Substitutions in a minibinder against TcrX

The target is the putative transcriptional regulatory protein TcrX from Calidithermus.

Target sequence: MARVLIIEDGLMIQGYLRRVLRVAGFQVESVLSGEEGLKAVREYRPEVVILDYWLPGANGLTVLSQLKLERPGLPVILLTANDDPEVRREALALGADRFEVKPIDPQRLLDVVQGVLGTASG

Starting binder sequence: SEEEVRRRYERRVEREARDFREFLALLARFPDGRFRAIRREKAGDFVPVLKRLFDRYLEDLAEARRRGGQ

Backbone model:
């Protein structure tokens, strides 16, 4: 099953995402910061990343840029409470494969993750 | 300061409580039995989260008191 990495400092949302994805059969690891996320990408080799925009110490666009620099073919789903069209455009320009807004229902979450895995060719 | 530590803790508890209520509501709208089981389990998740936040608060408070010279 595909490995999913969640980079998110909120404990309740992190637990929600993990449980929904694990019910669908995904392997899921989660970290609380962008720095831990960058390390986890190298160690666990996830096949998709779910990334929060607001993280302690760094915003998610900085982390997104770094992830795409190191692994250009790694799908990244930006999941944020910030539904700002300018942030959406910037995230997509930096290589985010999807931009999604919290709260996200369980079926939408699965559809988005499966969708980026189905379109990832590199 | 101790007051800044307390305010940070209080805001974090409020955020987690809001997320908890929101995710319970989202799960309640989906009849798939797999998600219904998550809804029951998630009600039990909130207490451990509160304990984790409180333990961190006590650690941060002790550190602030050492810096304040009390």
């Amino acid at each position: 099953m595909a490995r999913v990495l969640i980079i998110e400092d909120g404990l309740m949302i992190q637990g929600y995402l993990r449980r929904v994805l694990r019910v669908a059969g995904f392997q899921v690891e989660s970290v609380l910061s962008g720095e831990e996320g960058l390390k986890a990408v190298r160690e666990y080799r996830p096949e998709v990343v779910i990334l929060d925009y607001w993280l302690p110490g760094a915003n998610g666009l900085t982390v997104l840029s770094q992830l795409k620099l190191e692994r250009p073919g790694l799908p990244v789903i930006l999941l944020t409470a910030n539904d700002d069209p300018e942030v959406r455009r910037e995230a997509l320009a930096l290589g985010a494969d999807r931009f999604e807004v919290k709260p996200i229902d369980p079926q939408r979450l699965l559809d988005v993750v499966q969708g980026v895995l189905g379109t990832a060719s590199g | 300061s101790e007051e800044e530590v307390r305010r940070r803790y209080e805001r974090r508890v409020e955020r987690e409580a809001r997320d908890f209520r929101e995710f319970l509501a989202l799960l309640a709208r989906f009849p798939d039995g797999r998600f219904r089981a998550i809804r029951r389990e998630k009600a039990g998740d909130f207490v451990p989260v509160l304990k984790r936040l409180f333990d961190r608060y006590l650690e941060d408070l002790a550190e602030a008191r050492r810096r304040g010279g009390q």

All structures and outcomes here are predictions from a structural model, plausible but unverified by measurement.

The binder's Leu26, in its first helix, rests against target Pro103 and Asp105. Which way does predicted affinity move from the starting design with p.Leu26Lys? Downward. The mutant cannot be placed reliably on the target, but lysine may be a poor substitute for a compact nonpolar contact, even with an aspartate nearby.

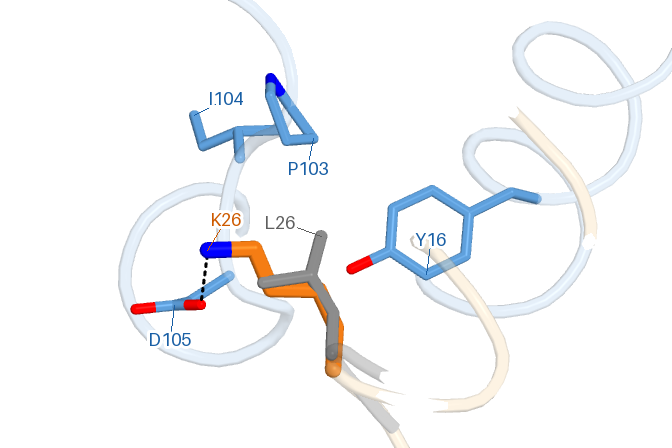
The p.Leu26Lys site, with the old side chain gray, the new one orange, and target Tyr16, Pro103, Ile104 and Asp105 blue. Each close-up shows one of several predicted models, with close polar atoms joined by dashes; a bond that most other predictions lack is treated as absent in the text.

Glu41, in the binder's second helix, lies against target Arg19 and forms a salt bridge with it. How does p.Glu41Phe compare with the running best? It probably matches it. Phenylalanine still touches Arg19, though the bridge goes and binder Arg34 leaves target Val23. Nonpolar contact may make up for the lost charge pairing.

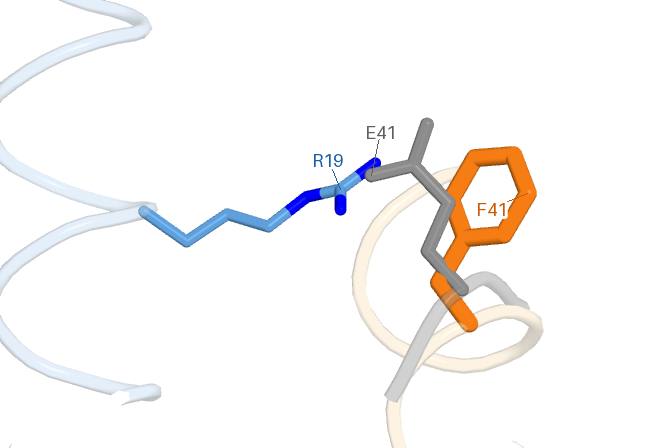
The p.Glu41Phe substitution beside target Arg19.

Glu16, in the binder's first helix, touches target Leu11 and Met12 and hydrogen-bonds to their backbone. Does p.Glu16Lys improve binding? No, predicted binding is far worse. No dependable bound arrangement emerges. A likely reason is that lysine cannot accept hydrogen bonds from backbone amides as a carboxylate does.

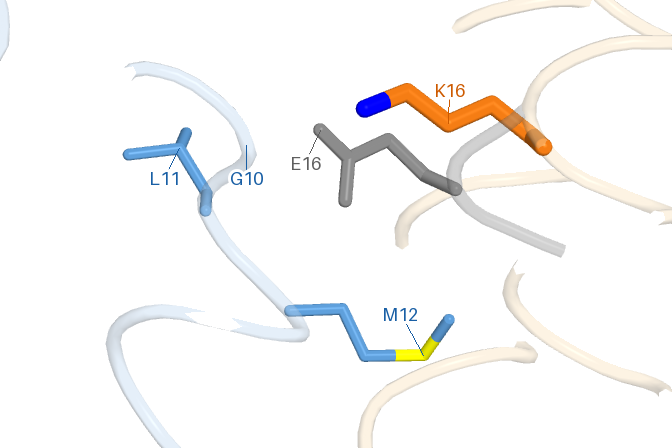
The p.Glu16Lys substitution with target Gly10, Leu11 and Met12.

Would p.Leu26Tyr, replacing the binder leucine that meets target Pro103 and Asp105, be preferred over the running best? No, the running best is predicted to bind better. The tyrosine's contacts are uncertain, but its broad ring may fit poorly where leucine sits.

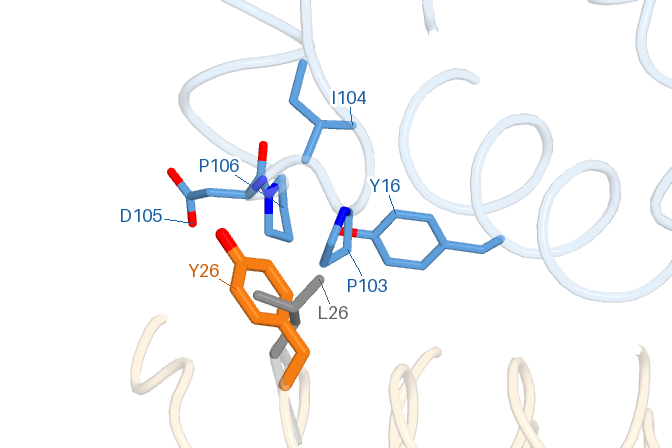
The p.Leu26Tyr substitution near target Tyr16 and Pro103 through Pro106.

With p.Glu41Leu, the binder gives up the glutamate paired with target Arg19. Does this mutant bind more tightly than the running best? No, about as tightly, by prediction. Leucine leans on Arg19, binder Phe35 reaches target Val23, and binder Arg15 no longer sits near the like-charged target Lys102. The salt bridge from position 41 appears dispensable.

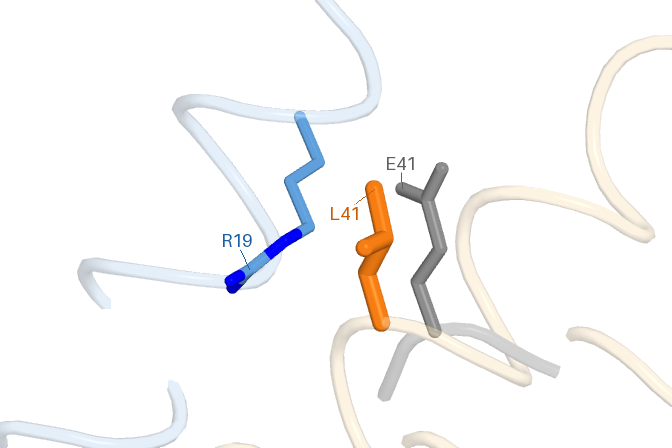
The p.Glu41Leu substitution beside target Arg19.

Arg34, in the binder's second helix, touches target Val23. Is it true, as a colleague thinks, that p.Arg34His binds more poorly than the running best? Yes, the prediction agrees. The mutant has no trustworthy placement on the target, so contacts do not explain the decline.

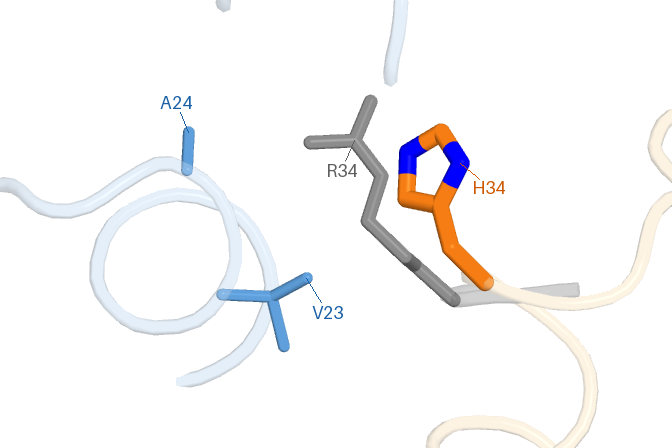
The p.Arg34His substitution with target Val23 and Ala24.

In which direction does affinity move with p.Glu16Val, which replaces the binder glutamate bonded to the backbone of target Leu11 and Met12? Sharply downward, in the model. How the mutant would sit is unclear. Valine adds no positive charge, so the missing hydrogen bonds are the likelier cause shared with lysine.

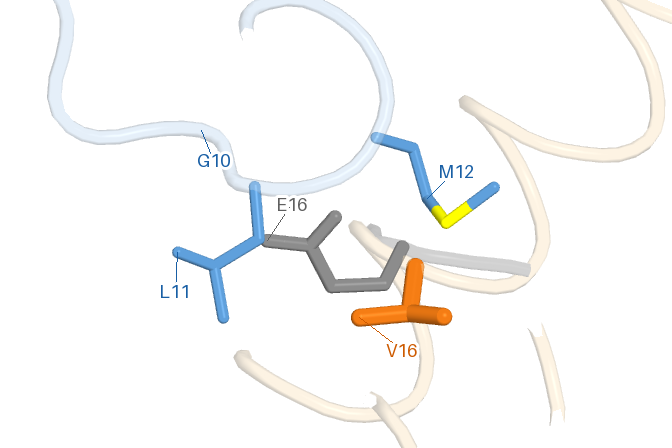
The p.Glu16Val mutant overlaid on the earlier design's pose, with target Gly10, Leu11 and Met12.

Phe46, in the binder's second helix, presses against target Met12. How does p.Phe46Ser fare against the running best? It probably underperforms by a wide margin. The model settles on no convincing complex. Small, polar serine may strip nonpolar cover from Met12, or loosen the packing between the binder's own helices.

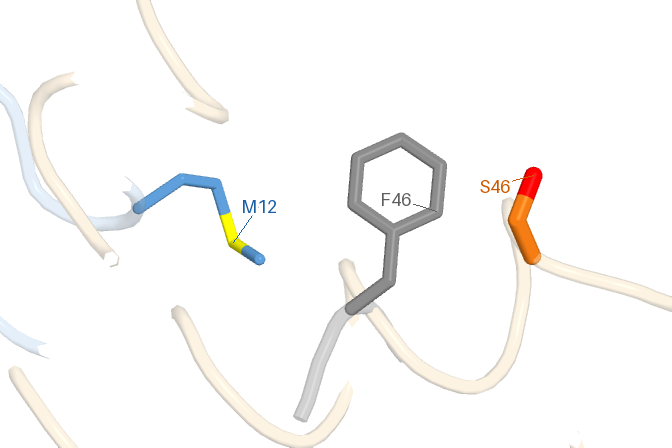
The p.Phe46Ser mutant overlaid on the earlier design's pose, with target Met12.

Asp45, in the binder's second helix, forms a salt bridge with target Arg19. Does p.Asp45Tyr improve binding? No, it is predicted to be roughly neutral. Tyrosine lies against target Met12 and Arg19, while binder Phe35 and Leu53 gain contact with target Val23 and Leu11, respectively. Binder Lys42 loses its hold on Met12, and the salt bridge goes, so gains and losses may cancel.

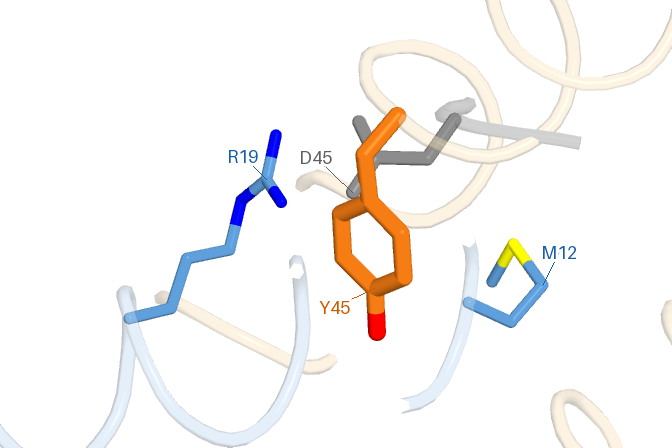
The p.Asp45Tyr substitution with target Met12 and Arg19.

Phe30, in the loop between the binder's helices, touches target Asp105 and Pro106. Would p.Phe30Trp be preferred over the running best? No; neither is expected to bind better. Tryptophan keeps those contacts and reaches target Gln107. Binder Phe35 gains target Val23, while binder Lys42 stops pressing on target Met12. The larger ring seems to add little.

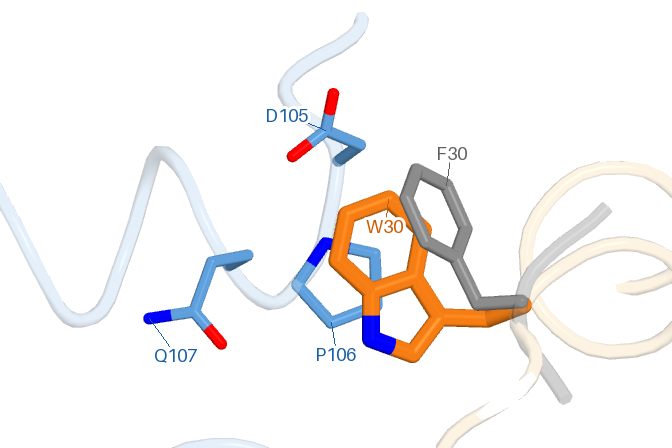
The p.Phe30Trp substitution with target Asp105, Pro106 and Gln107.

Does p.Leu26Phe, at the binder's contact with target Pro103 and Asp105, give tighter binding than the running best? No, modelled binding is weaker. Its bound position is unresolved. Since phenylalanine and tyrosine both fall short, ring shape or bulk is a likelier problem than the tyrosine hydroxyl.

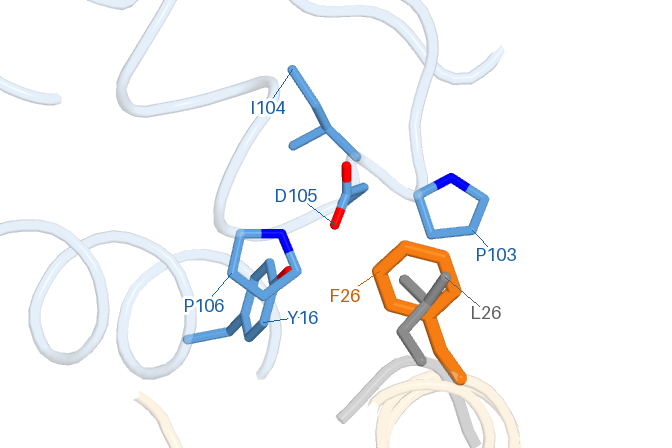
The p.Leu26Phe substitution near target Tyr16 and Pro103 through Pro106.

Lys42, in the binder's second helix, touches target Met12 and Tyr16 and hydrogen-bonds to the Met12 backbone. Does p.Lys42Leu bind more poorly than the running best, still the starting design, as a colleague suspects? No, it is predicted to bind far more strongly, and it is carried forward. Leucine keeps both neighbors without the hydrogen bond, and binder Phe23 loses contact with Met12. This largely nonpolar patch probably favors a side chain that covers it without burying a charge.

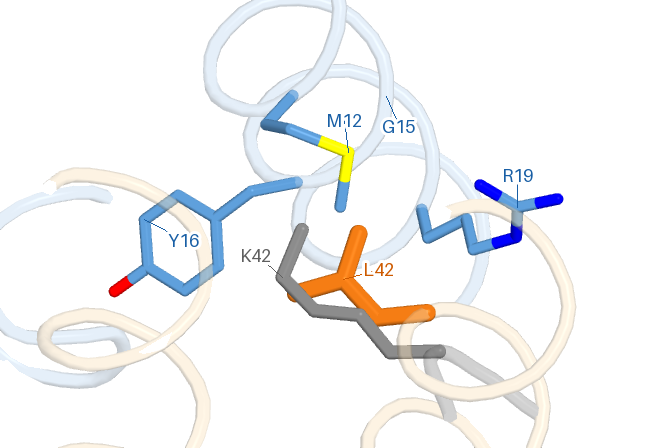
The p.Lys42Leu substitution with target Met12, Gly15, Tyr16 and Arg19.

In the new running best, binder Glu16 touches target Gly10, Leu11 and Met12 and retains its backbone hydrogen bonds. Where does predicted affinity go with p.Glu16Leu? Steeply downward. Leucine touches only Met12. Binder Arg12 loses its hydrogen bond to the backbone of target Asp9, and binder Phe23 and Phe30 part from target Pro103 and Asp105, respectively. The glutamate's bonds seem to hold the wider interface in register.

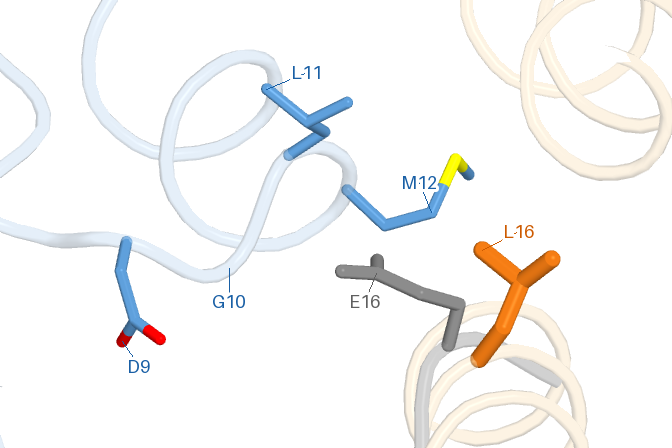
The p.Glu16Leu substitution with target Asp9 through Met12.

Binder Asp45 now touches target Met12 as well as pairing with target Arg19. How does p.Asp45Glu measure up to the running best? It probably comes out level. Glutamate keeps the salt bridge but leaves Met12, while binder Leu42 picks up target Gly15 and Arg19. The extra length apparently just redistributes contact.

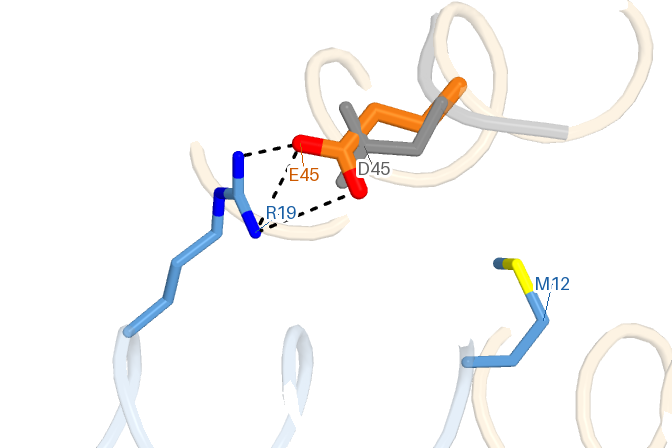
The p.Asp45Glu substitution with target Met12 and Arg19.

Phe23, in the binder's first helix, nestles against target Ile13, Tyr16 and Pro103. Does p.Phe23Tyr improve binding? Yes, according to the prediction, and it joins p.Lys42Leu in the running best. The ring keeps its neighbors, and the added hydroxyl hydrogen-bonds to the backbone of target Ile104. Gaining a polar bond without giving up packing probably explains the benefit.

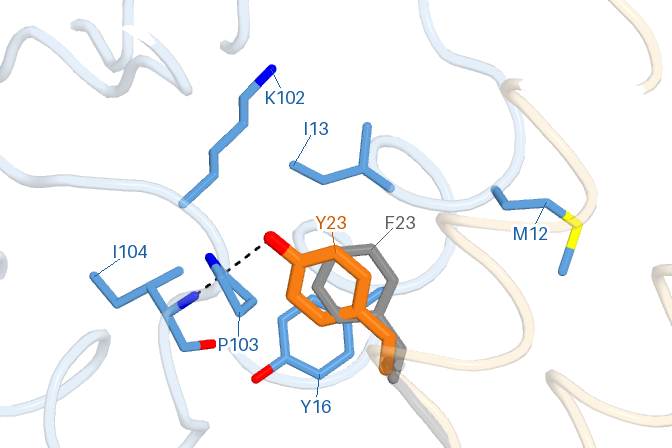
The p.Phe23Tyr substitution with target Ile13, Tyr16, Pro103 and Ile104.

Phe35, in the binder's second helix, rests on target Pro106. Would p.Phe35Met be preferred over the running best? No; neither has the edge in computed binding. Methionine keeps the proline contact, suggesting that a flexible nonpolar chain serves as well as a ring here.

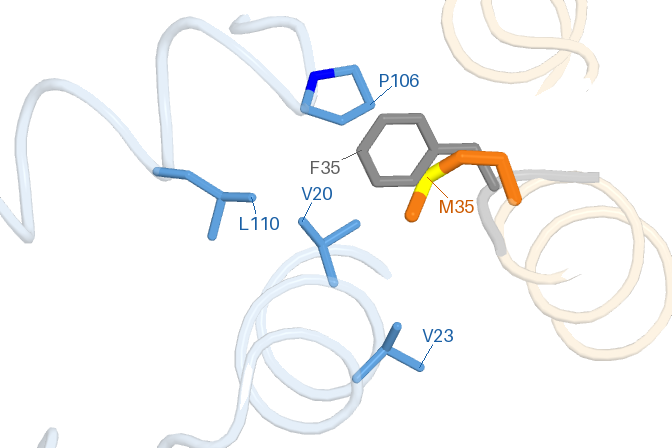
The p.Phe35Met substitution with target Val20, Val23, Pro106 and Leu110.

Does p.Arg34Ala, shortening the binder side chain that meets target Val23, make binding tighter than in the running best? No, it is predicted to be about as tight. Alanine only grazes Val23, so that contact seems to matter little. The earlier decline may reflect something particular to histidine, though it arose in a different binder background.

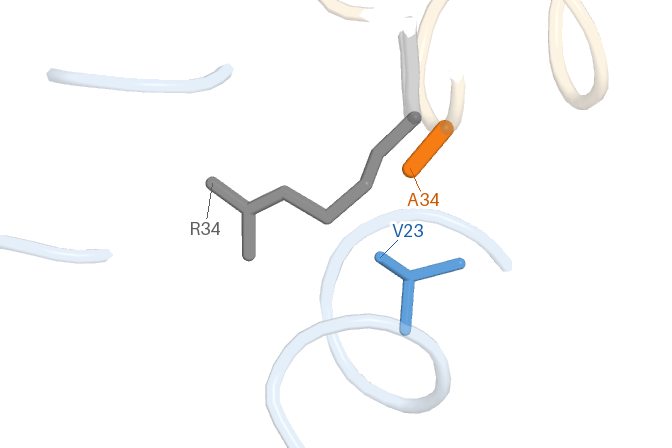
The p.Arg34Ala substitution beside target Val23.

Glu59, in the binder's second helix, makes no lasting contact with the target. Is a colleague justified in expecting p.Glu59Ala to bind more poorly than the running best? No, predicted binding is comparable. Alanine also stays clear of the target, which probably explains the indifference.

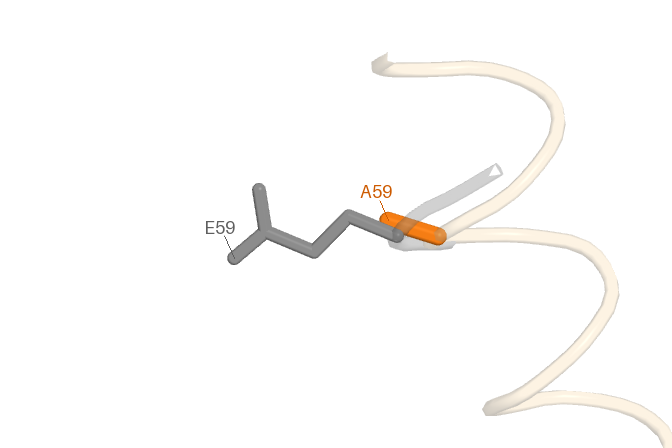
The p.Glu59Ala substitution, with no target residue near enough to draw.

The best design overall is p.Phe23Tyr/p.Lys42Leu, which has a confidently modelled interface and is predicted to bind far better than the starting design.

Final binder sequence: SEEEVRRRYERRVEREARDFREYLALLARFPDGRFRAIRRELAGDFVPVLKRLFDRYLEDLAEARRRGGQ

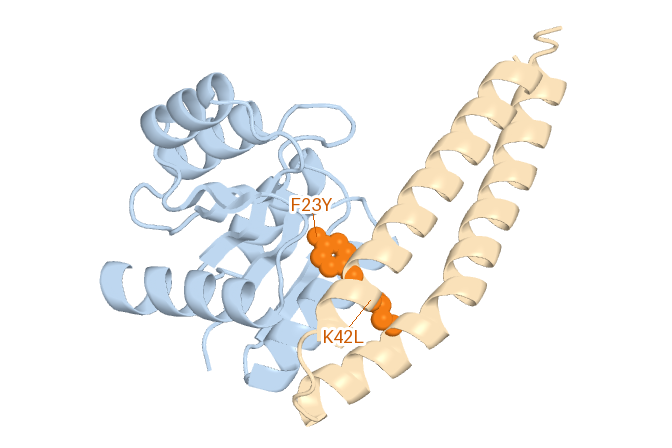
The whole final complex, with the target pale blue, the binder pale orange, and the side chains changed by p.Phe23Tyr/p.Lys42Leu as orange spheres.

What does this target want from a binder? The predictions favor nonpolar cover over target Met12 and Tyr16, together with hydrogen bonds to the target's backbone. On the binder, that means leucine at 42, glutamate at 16 to bond with target Leu11 and Met12, and tyrosine at 23 to reach target Ile104. They also favor keeping binder Leu26 and Phe46, although Phe46 makes no steady target contact in the final design and may act as structural support.

Binder positions 30, 35, 41, 45 and 59 tolerate the substitutions tried, without predicted gain, as does 34 with alanine. The predictions argue against lysine or aliphatic residues at 16, lysine or aromatic rings at 26, histidine at 34, serine at 46, and a return to lysine at 42.